The binder covers a surface made of an exposed strand edge, the helices beside it and several flanking loops. The target is a phage metallopeptidase domain-containing protein from Bacillota, possibly just one domain of it.

Target sequence: MKAFPFPDKISSRQELARDLLYRKIPAADRGKITDQAWETGAKAARELIRSRPGADIYEHVKHQGLAVEFEEKDNVAGNLRYFSEYFPAAKKIVVYVEAVKKWAASNNLPFEKALEIMLAHELFHHLECTKYGLTAEQYTVPTWQIGKFKWGKSSILALSEIGAHGFAYTYFELMNKSGIKTDRPSR

Starting minibinder: MEIIQAVPFRPNDDTLIFRFLLRDDDGNLRRLDFILRSDGTLSSSFEPPRYRTVEALDGSPVYGYF

Predicted structure:
């Protein structure tokens, strides 16, 4: 599947070009930092599955102490559609149900599958915030550069999204191979 | 307090935002925006962070990861 926010590895590389700081990243570094970010997510998925064999995504989210809230709306602001949000301080995930339904329909997926994908994506952000360190911090560029003077460090936020892509893709790839599936009702 | 990212951007033709992503001494992330509008108004916001799963409908850059 190549649809954002659930791309495969090749398509996920395109996320880097969406970062506001992309032009500051030397071309020679772009491939390796995207691959590293993806692998961070992939490793986290393997560890999560190994830590609680047989658990579905809902059980993993609950085990991390995260609340899941559903808002019965499409959340479009300007040219952006928001599917879900993770709030680290409140330890919660909010899902915008009508936005996720539209994405599911556009990708010929049941709503339940689309919901699981969004929860996995946000679960990775929880794990990077609480366990692994921010994937975005794996690479920095100078905040300011005037001539040869460089100072400050700015992380690359797209790397955290690429990590979330690698996590969700790997999680569901492994769950499909193991024959573990969730058939929970739509929420 | 540590600066994790600082970036200027324009969400529209009338607004320039200087956004700072910060980590406080307890390790919590914070977002500080300085907002300059074309009418000369300067304001600021200081918000708890959040991660957003989002898509740009027109392919434009995404500003709303946090």
């Amino acid at each position: 599947m190549k649809a954002f926010p659930f791309p495969d590895k090749i398509s996920s590389r395109q996320e880097l070009a969406r970062d506001l700081l992309y032009r500051k990243i030397p071309a020679a570094d772009r491939g390796k930092i995207t691959d590293q970010a993806w692998e961070t997510g992939a490793k986290a998925a393997r560890e999560l599955i190994r830590s609680r064999p047989g658990a579905d995504i809902y059980e993993h989210v609950k085990h991390q102490g995260l609340a899941v809230e559903f808002e019965e709306k499409d959340n479009v602001a300007g040219n952006l559609r928001y599917f879900s949000e993770y709030f680290p301080a409140a330890k919660k995930i909010v899902v915008y149900v009508e936005a996720v339904k539209k994405w599911a329909a556009s990708n010929n997926l049941p709503f339940e599958k689309a919901l699981e994908i969004m929860l996995a994506h946000e679960l990775f952000h929880h794990l990077e915030c609480t366990k692994y360190g921010l994937t975005a911090e794996q690479y920095t560029v100078p905040t300011w550069q005037i001539g040869k003077f460089k100072w400050g460090k700015s992380s690359i936020l797209a790397l955290s999204e690429i990590g979330a892509h690698g996590f969700a893709y790997t999680y569901f790839e492994l769950m499909n191979k193991s024959g573990i599936k969730t058939d929970r009702p739509s929420r | 307090m540590e600066i994790i990212q600082a970036v200027p951007f324009r969400p529209n033709d009338d607004t320039l935002i200087f956004r700072f992503l910060l980590r406080d001494d307890d390790g919590n992330l914070r977002r500080l925006d300085f907002i300059l509008r074309s009418d000369g108004t300067l304001s600021s916001s200081f918000e708890p962070p959040r991660y957003r799963t989002v898509e740009a409908l027109d392919g434009s850059p995404v500003y709303g990861y946090f």

Binder residues 51 to 57 pair with the target's backbone from Asn79 to Tyr86, while the binder's first strand runs past target Ser154 and Ser155. Every structure and outcome here is computed, and none is measured. Each mutant is built on and compared with the current lead, initially the starting minibinder.

## Mutant 1: positions 5 and 23

If p.Gln5Asn/p.Arg23Ile is introduced, the predicted verdict for binding is severe impairment. In the current lead, Gln5 lies against target Leu21, Ser154 and Leu157, and Arg23 forms a salt bridge with target Glu137. Isoleucine cannot pair with that charge, a plausible cost, but the mutant yields no reliable complex to inspect.

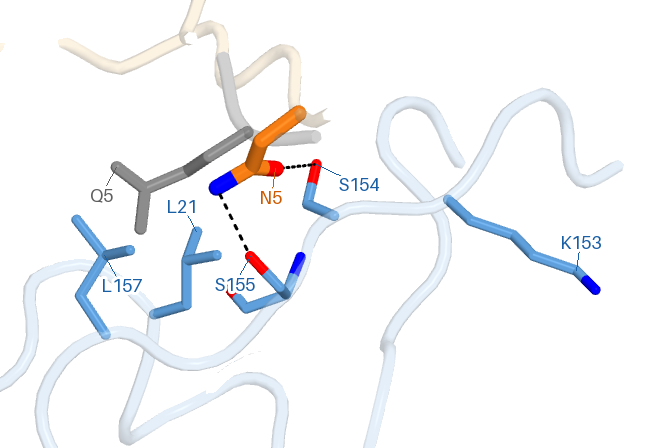
The p.Gln5Asn swap near target Leu21, Ser154 and Ser155, with the old side chain gray, the new one orange and target residues blue. The close-ups each come from a single predicted structure, whose polar contacts are dashed; the description keeps to bonds found in a majority of the models.

## Mutant 2: positions 51 and 55

With p.Tyr51His/p.Glu55Tyr, the current lead is expected to be roughly matched as a binder. His51 gives up tyrosine's packing against target Pro88 and Cys129 but hydrogen-bonds to Glu122, His125 and Glu161. Tyr55 reaches target Trp103. Elsewhere, binder Thr53 and Ser60 lose hydrogen bonds, so gains and losses may cancel.

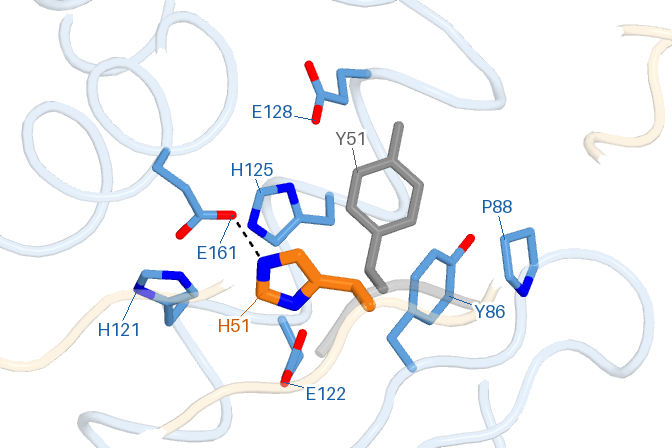
The p.Tyr51His swap among target Tyr86, Glu122, His125 and Glu161.

## Mutant 3: positions 4 and 54

In this binder, p.Ile4Met/p.Val54Tyr reduces predicted binding. Ile4 normally rests against target Glu137, and Val54 against target Leu80 and Tyr82. Both are branched residues that suit strands, and longer replacements may fit poorly. No dependable arrangement emerges to test that idea.

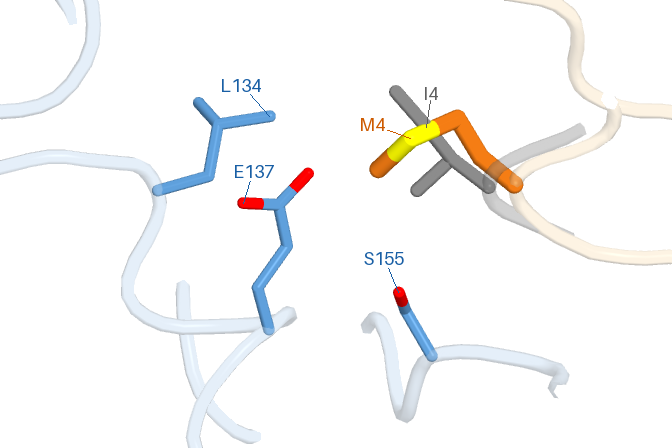
The p.Ile4Met swap beside target Leu134, Glu137 and Ser155.

## Mutant 4: positions 5 and 51

The p.Gln5Asn/p.Tyr51Phe change seems to help predicted binding, and this mutant becomes the current lead. The shorter Asn5 leaves target Leu21, hydrogen-bonds to Ser154 and keeps its bond to the Ser155 backbone. Phe51 retains tyrosine's contacts and adds target Leu134, perhaps because a ring without a hydroxyl suits that nonpolar neighbor.

Neither swap can take sole credit. Still, Asn5 is evidently tolerable, which casts suspicion on Ile23 in mutant 1.

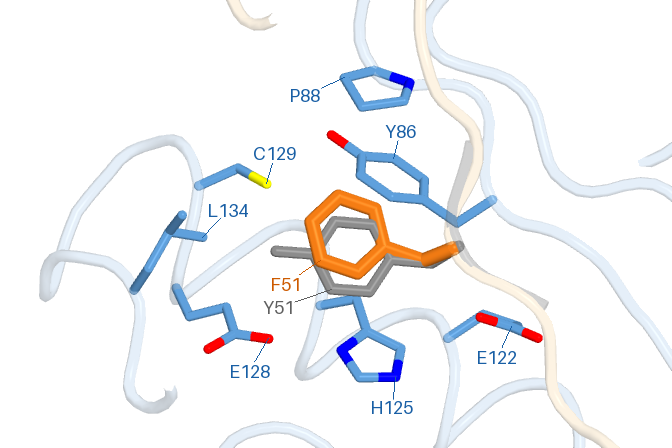
The p.Tyr51Phe swap among target Tyr86, Pro88, His125, Cys129 and Leu134.

## Mutant 5: positions 30 and 49

Introduce p.Arg30Tyr/p.Pro49Tyr, and the computed verdict is a large improvement. Position 30 has no lasting target contact before or after. Pro49 only grazes target Pro88, and Tyr49 grazes Pro88 and Leu157, while binder Phe51 loses its contact with target Leu134. These contacts do not explain the gain. Both tyrosines are carried forward, with Asn5 and Phe51, in the current lead.

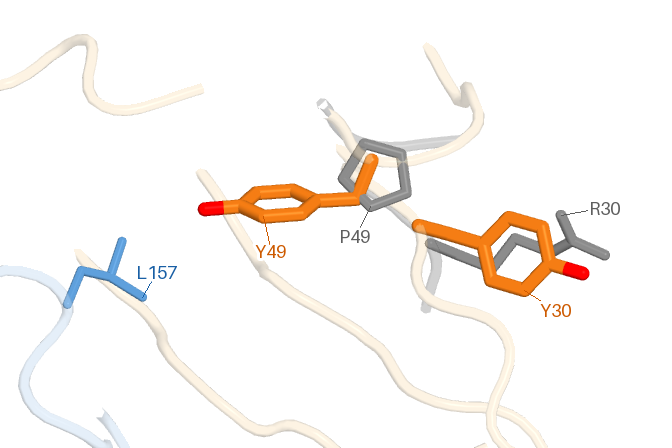
The p.Pro49Tyr and p.Arg30Tyr swaps, drawn with target Leu157.

## Mutant 6: positions 23 and 65

If p.Arg23His/p.Tyr65Trp goes ahead, the current lead is predicted to remain the better binder. Shorter and mostly uncharged, His23 only brushes target Glu137, where arginine makes a salt bridge. Neither ring at position 65 holds a stable target contact, though binder Phe66 leaves target Leu157. The lost bridge is the likelier cause, consistent with mutant 1.

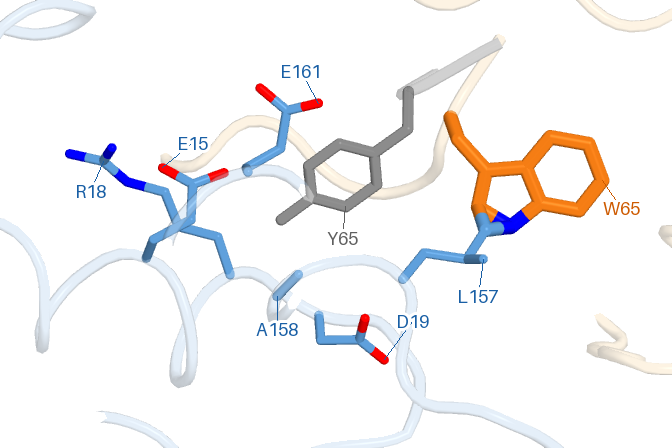
The p.Tyr65Trp swap, drawn with target Glu15, Leu157 and Glu161.

## Mutant 7: positions 6 and 52

Here, p.Ala6Leu/p.Arg52Gln does not appreciably alter modelled binding. Leu6 keeps the backbone's bond to target Ser154 and adds packing against Thr143 and Trp144. Gln52 still lies against target Tyr82 and Glu85, with a hydrogen bond replacing the salt bridge. Either both swaps matter little or they offset each other.

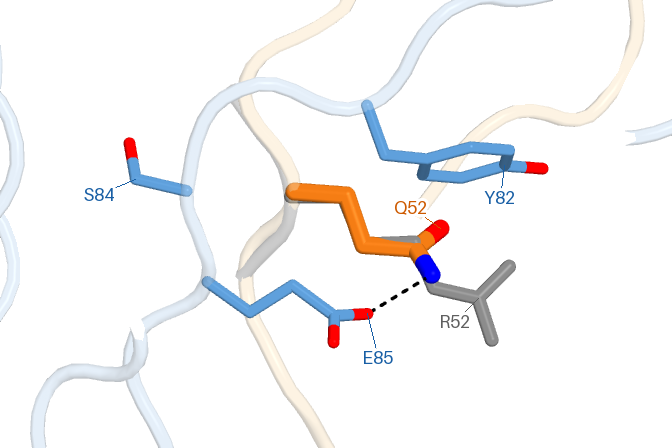
The p.Arg52Gln swap beside target Tyr82, Ser84 and Glu85.

## Mutant 8: positions 7 and 55

The p.Val7Thr/p.Glu55Asp change seems to hurt predicted binding. Val7 touches target Leu20 and Leu21, whereas Thr7 reaches only Leu20. Asp55, like glutamate, pairs with the backbone of target Arg81 and contacts Phe83. A polar hydroxyl facing the leucine patch is therefore the more likely problem.

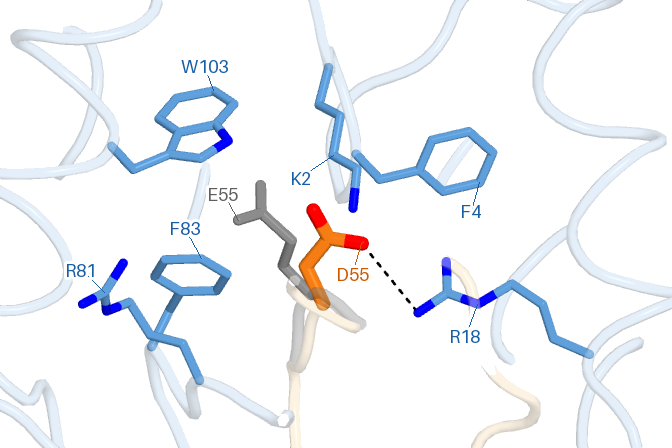
The p.Glu55Asp swap near target Arg18, Arg81 and Phe83.

## Mutant 9: positions 4 and 57

With p.Ile4His/p.Leu57Asn, the predicted verdict is heavy impairment. In the current lead, Ile4 meets target Glu137, and Leu57 nestles against target Val76, Asn79 and Arg81. Making both polar may weaken that packing, but the mutant has no trustworthy placement on the target, so the cause stays open.

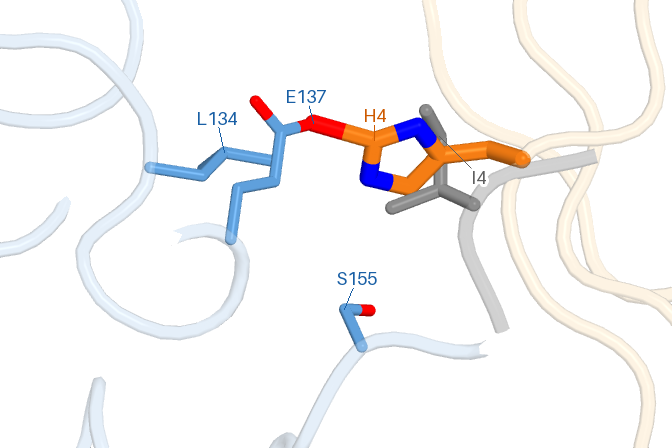
The p.Ile4His swap beside target Leu134, Glu137 and Ser155.

## Mutant 10: positions 9 and 49

Against p.Phe9His/p.Tyr49Ile, the current lead is expected to stay the stronger binder. His9 still touches target Leu20, though it is a more polar partner than phenylalanine. Ile49 sits against target Pro88 but loses tyrosine's glancing contact with Leu157. Either swap could be responsible, and the contacts do not settle which.

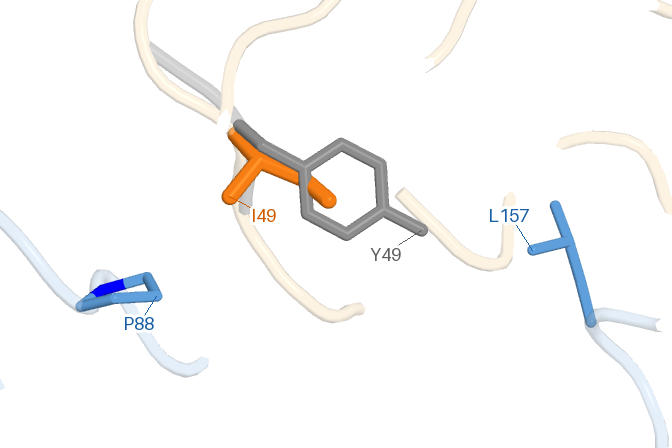
The p.Tyr49Ile swap near target Pro88 and Leu157.

## Mutant 11: positions 6 and 57

In this binder, p.Ala6Glu/p.Leu57Val leaves predicted binding about the same. Glu6 reaches target Thr143 and Trp144, hydrogen-bonding to the latter, while binder Phe66 leaves target Leu157. Val57 keeps leucine's contacts with target Val76, Asn79 and Arg81, suggesting that a smaller nonpolar side chain suffices.

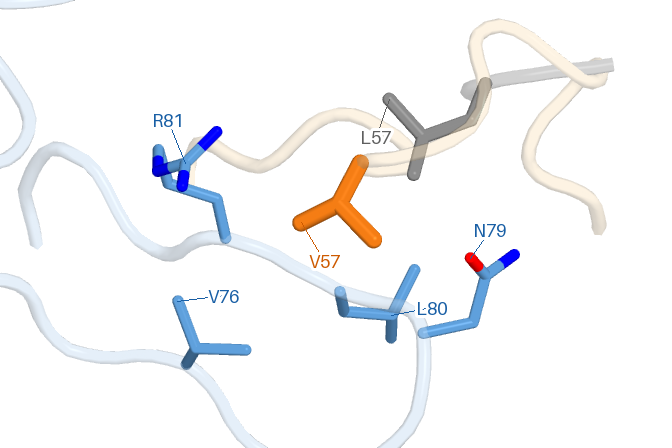
The p.Leu57Val swap by target Val76, Asn79 and Arg81, with the old binder overlaid on the new pose.

## Mutant 12: positions 4 and 55

The p.Ile4Ala/p.Glu55Lys change seems to hurt badly in the prediction. Ala4 keeps the backbone bonds to target Ser155 but no longer reaches Glu137, and binder Asn5 loses its bond to target Ser154. Lys55 retains glutamate's contacts yet brings a positive charge near target Arg81. Lost packing and charge repulsion could both contribute.

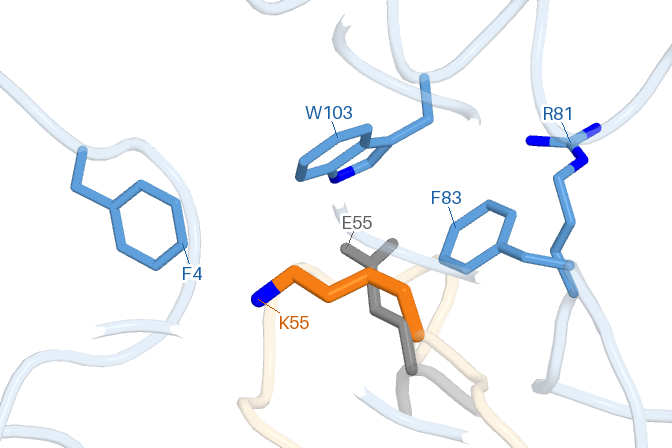
The p.Glu55Lys swap near target Phe4, Arg81, Phe83 and Trp103.

## Mutant 13: positions 4 and 66

If p.Ile4Leu/p.Phe66Asn is introduced, the computed verdict is essentially no change. Leu4 preserves isoleucine's contacts with target Glu137 and Ser155, as might be expected of a branched side chain of equal size. Asn66 gives up target Leu157 and only skims Glu161, and binder Asn5 loses its bond to target Ser154. Neither loss appears decisive.

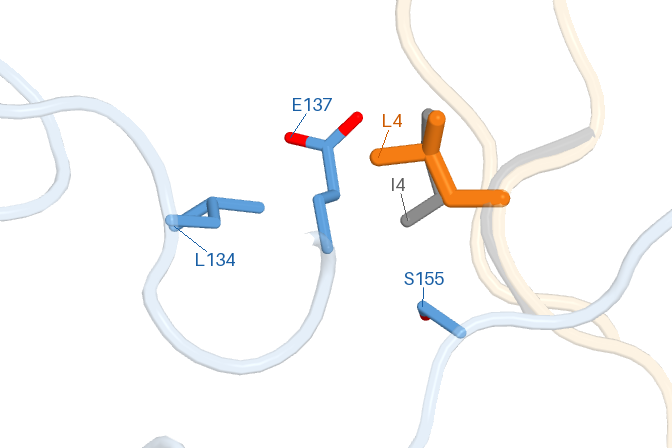
The p.Ile4Leu swap beside target Leu134, Glu137 and Ser155.

## Mutant 14: positions 55 and 64

Should p.Glu55Asp/p.Gly64Arg go ahead, the current lead is predicted to be about equalled. Asp55 keeps its hold on target Arg81 and Phe83, and this time adds packing on Phe4 and a salt bridge with Arg18. Arg64 brushes target Leu20, where glycine has no persistent contact. That aspartate is tolerated here supports suspecting Thr7 in mutant 8.

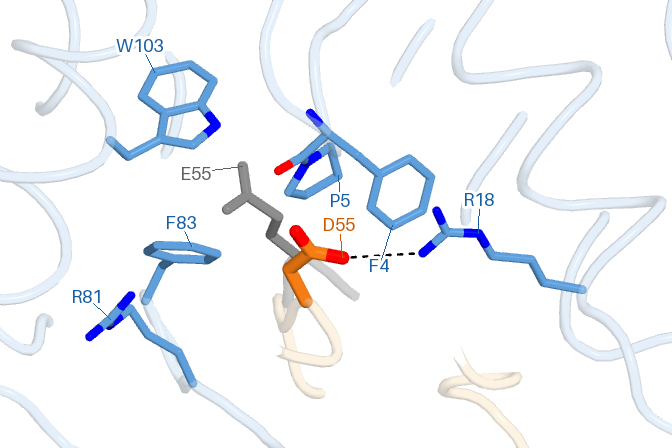
The p.Glu55Asp swap among target Phe4, Arg18, Arg81 and Phe83.

## Mutant 15: positions 29 and 61

Here, p.Leu29Ala/p.Pro61Glu sharply reduces predicted binding. Ala29 loses leucine's contact with target Leu134, and binder Ile4 comes away from target Glu137. Glu61 turns proline's packing against target Arg18 into a salt bridge. That bridge apparently cannot make up for lost nonpolar packing, a possibly looser loop, or both.

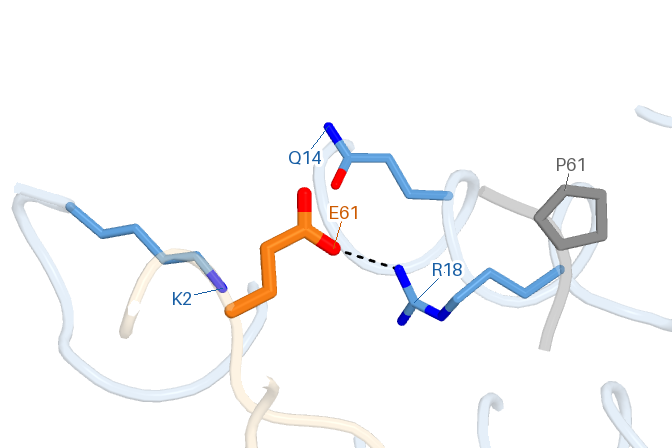
The p.Pro61Glu swap near target Gln14 and Arg18, with the old binder overlaid on the new pose.

## What the target asks of a binder

The best design overall is mutant 5, carrying p.Gln5Asn/p.Arg30Tyr/p.Pro49Tyr/p.Tyr51Phe. It has a confidently modelled interface and is predicted to bind far better than the start.

Final sequence: MEIINAVPFRPNDDTLIFRFLLRDDDGNLYRLDFILRSDGTLSSSFEPYRFRTVEALDGSPVYGYF

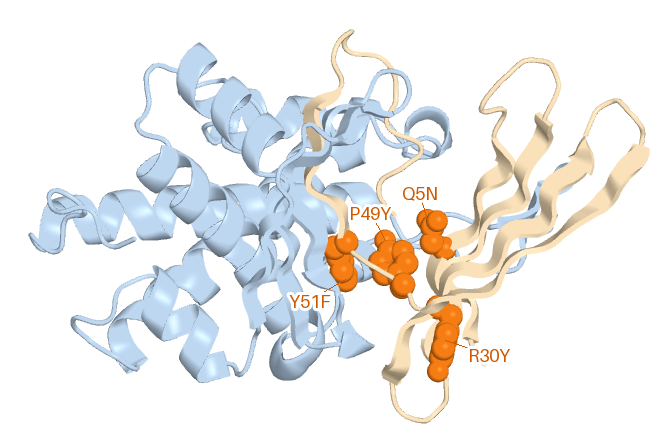
The whole final complex, with the target pale blue, the binder pale orange and side chains that differ from the start as orange spheres.

The predictions favor keeping the backbone pairing of binder positions 51, 53, 55 and 57 with the target's strand edge, and of position 4 with target Ser155. Because swaps come in pairs, the side-chain preferences are inferences.

On the binder, they favor isoleucine or leucine at 4, leucine or valine at 57, and nonpolar residues at 7 and 9 for the target's Leu20 and Leu21 patch. Arg23 suits target Glu137, and Leu29 suits target Leu134. Asn5 with Phe51, and Tyr30 with Tyr49, are worth keeping as pairs, although the tyrosines' benefit is unexplained. Positions 6, 52, 64 and 66 look permissive.

The predictions argue against removing the positive charge at 23, shrinking 4 or 29 to alanine, making the nonpolar anchors polar and, less certainly, placing tyrosine at 54 or lysine at 55. An added salt bridge or hydrogen bond is no guarantee of better predicted binding on this surface.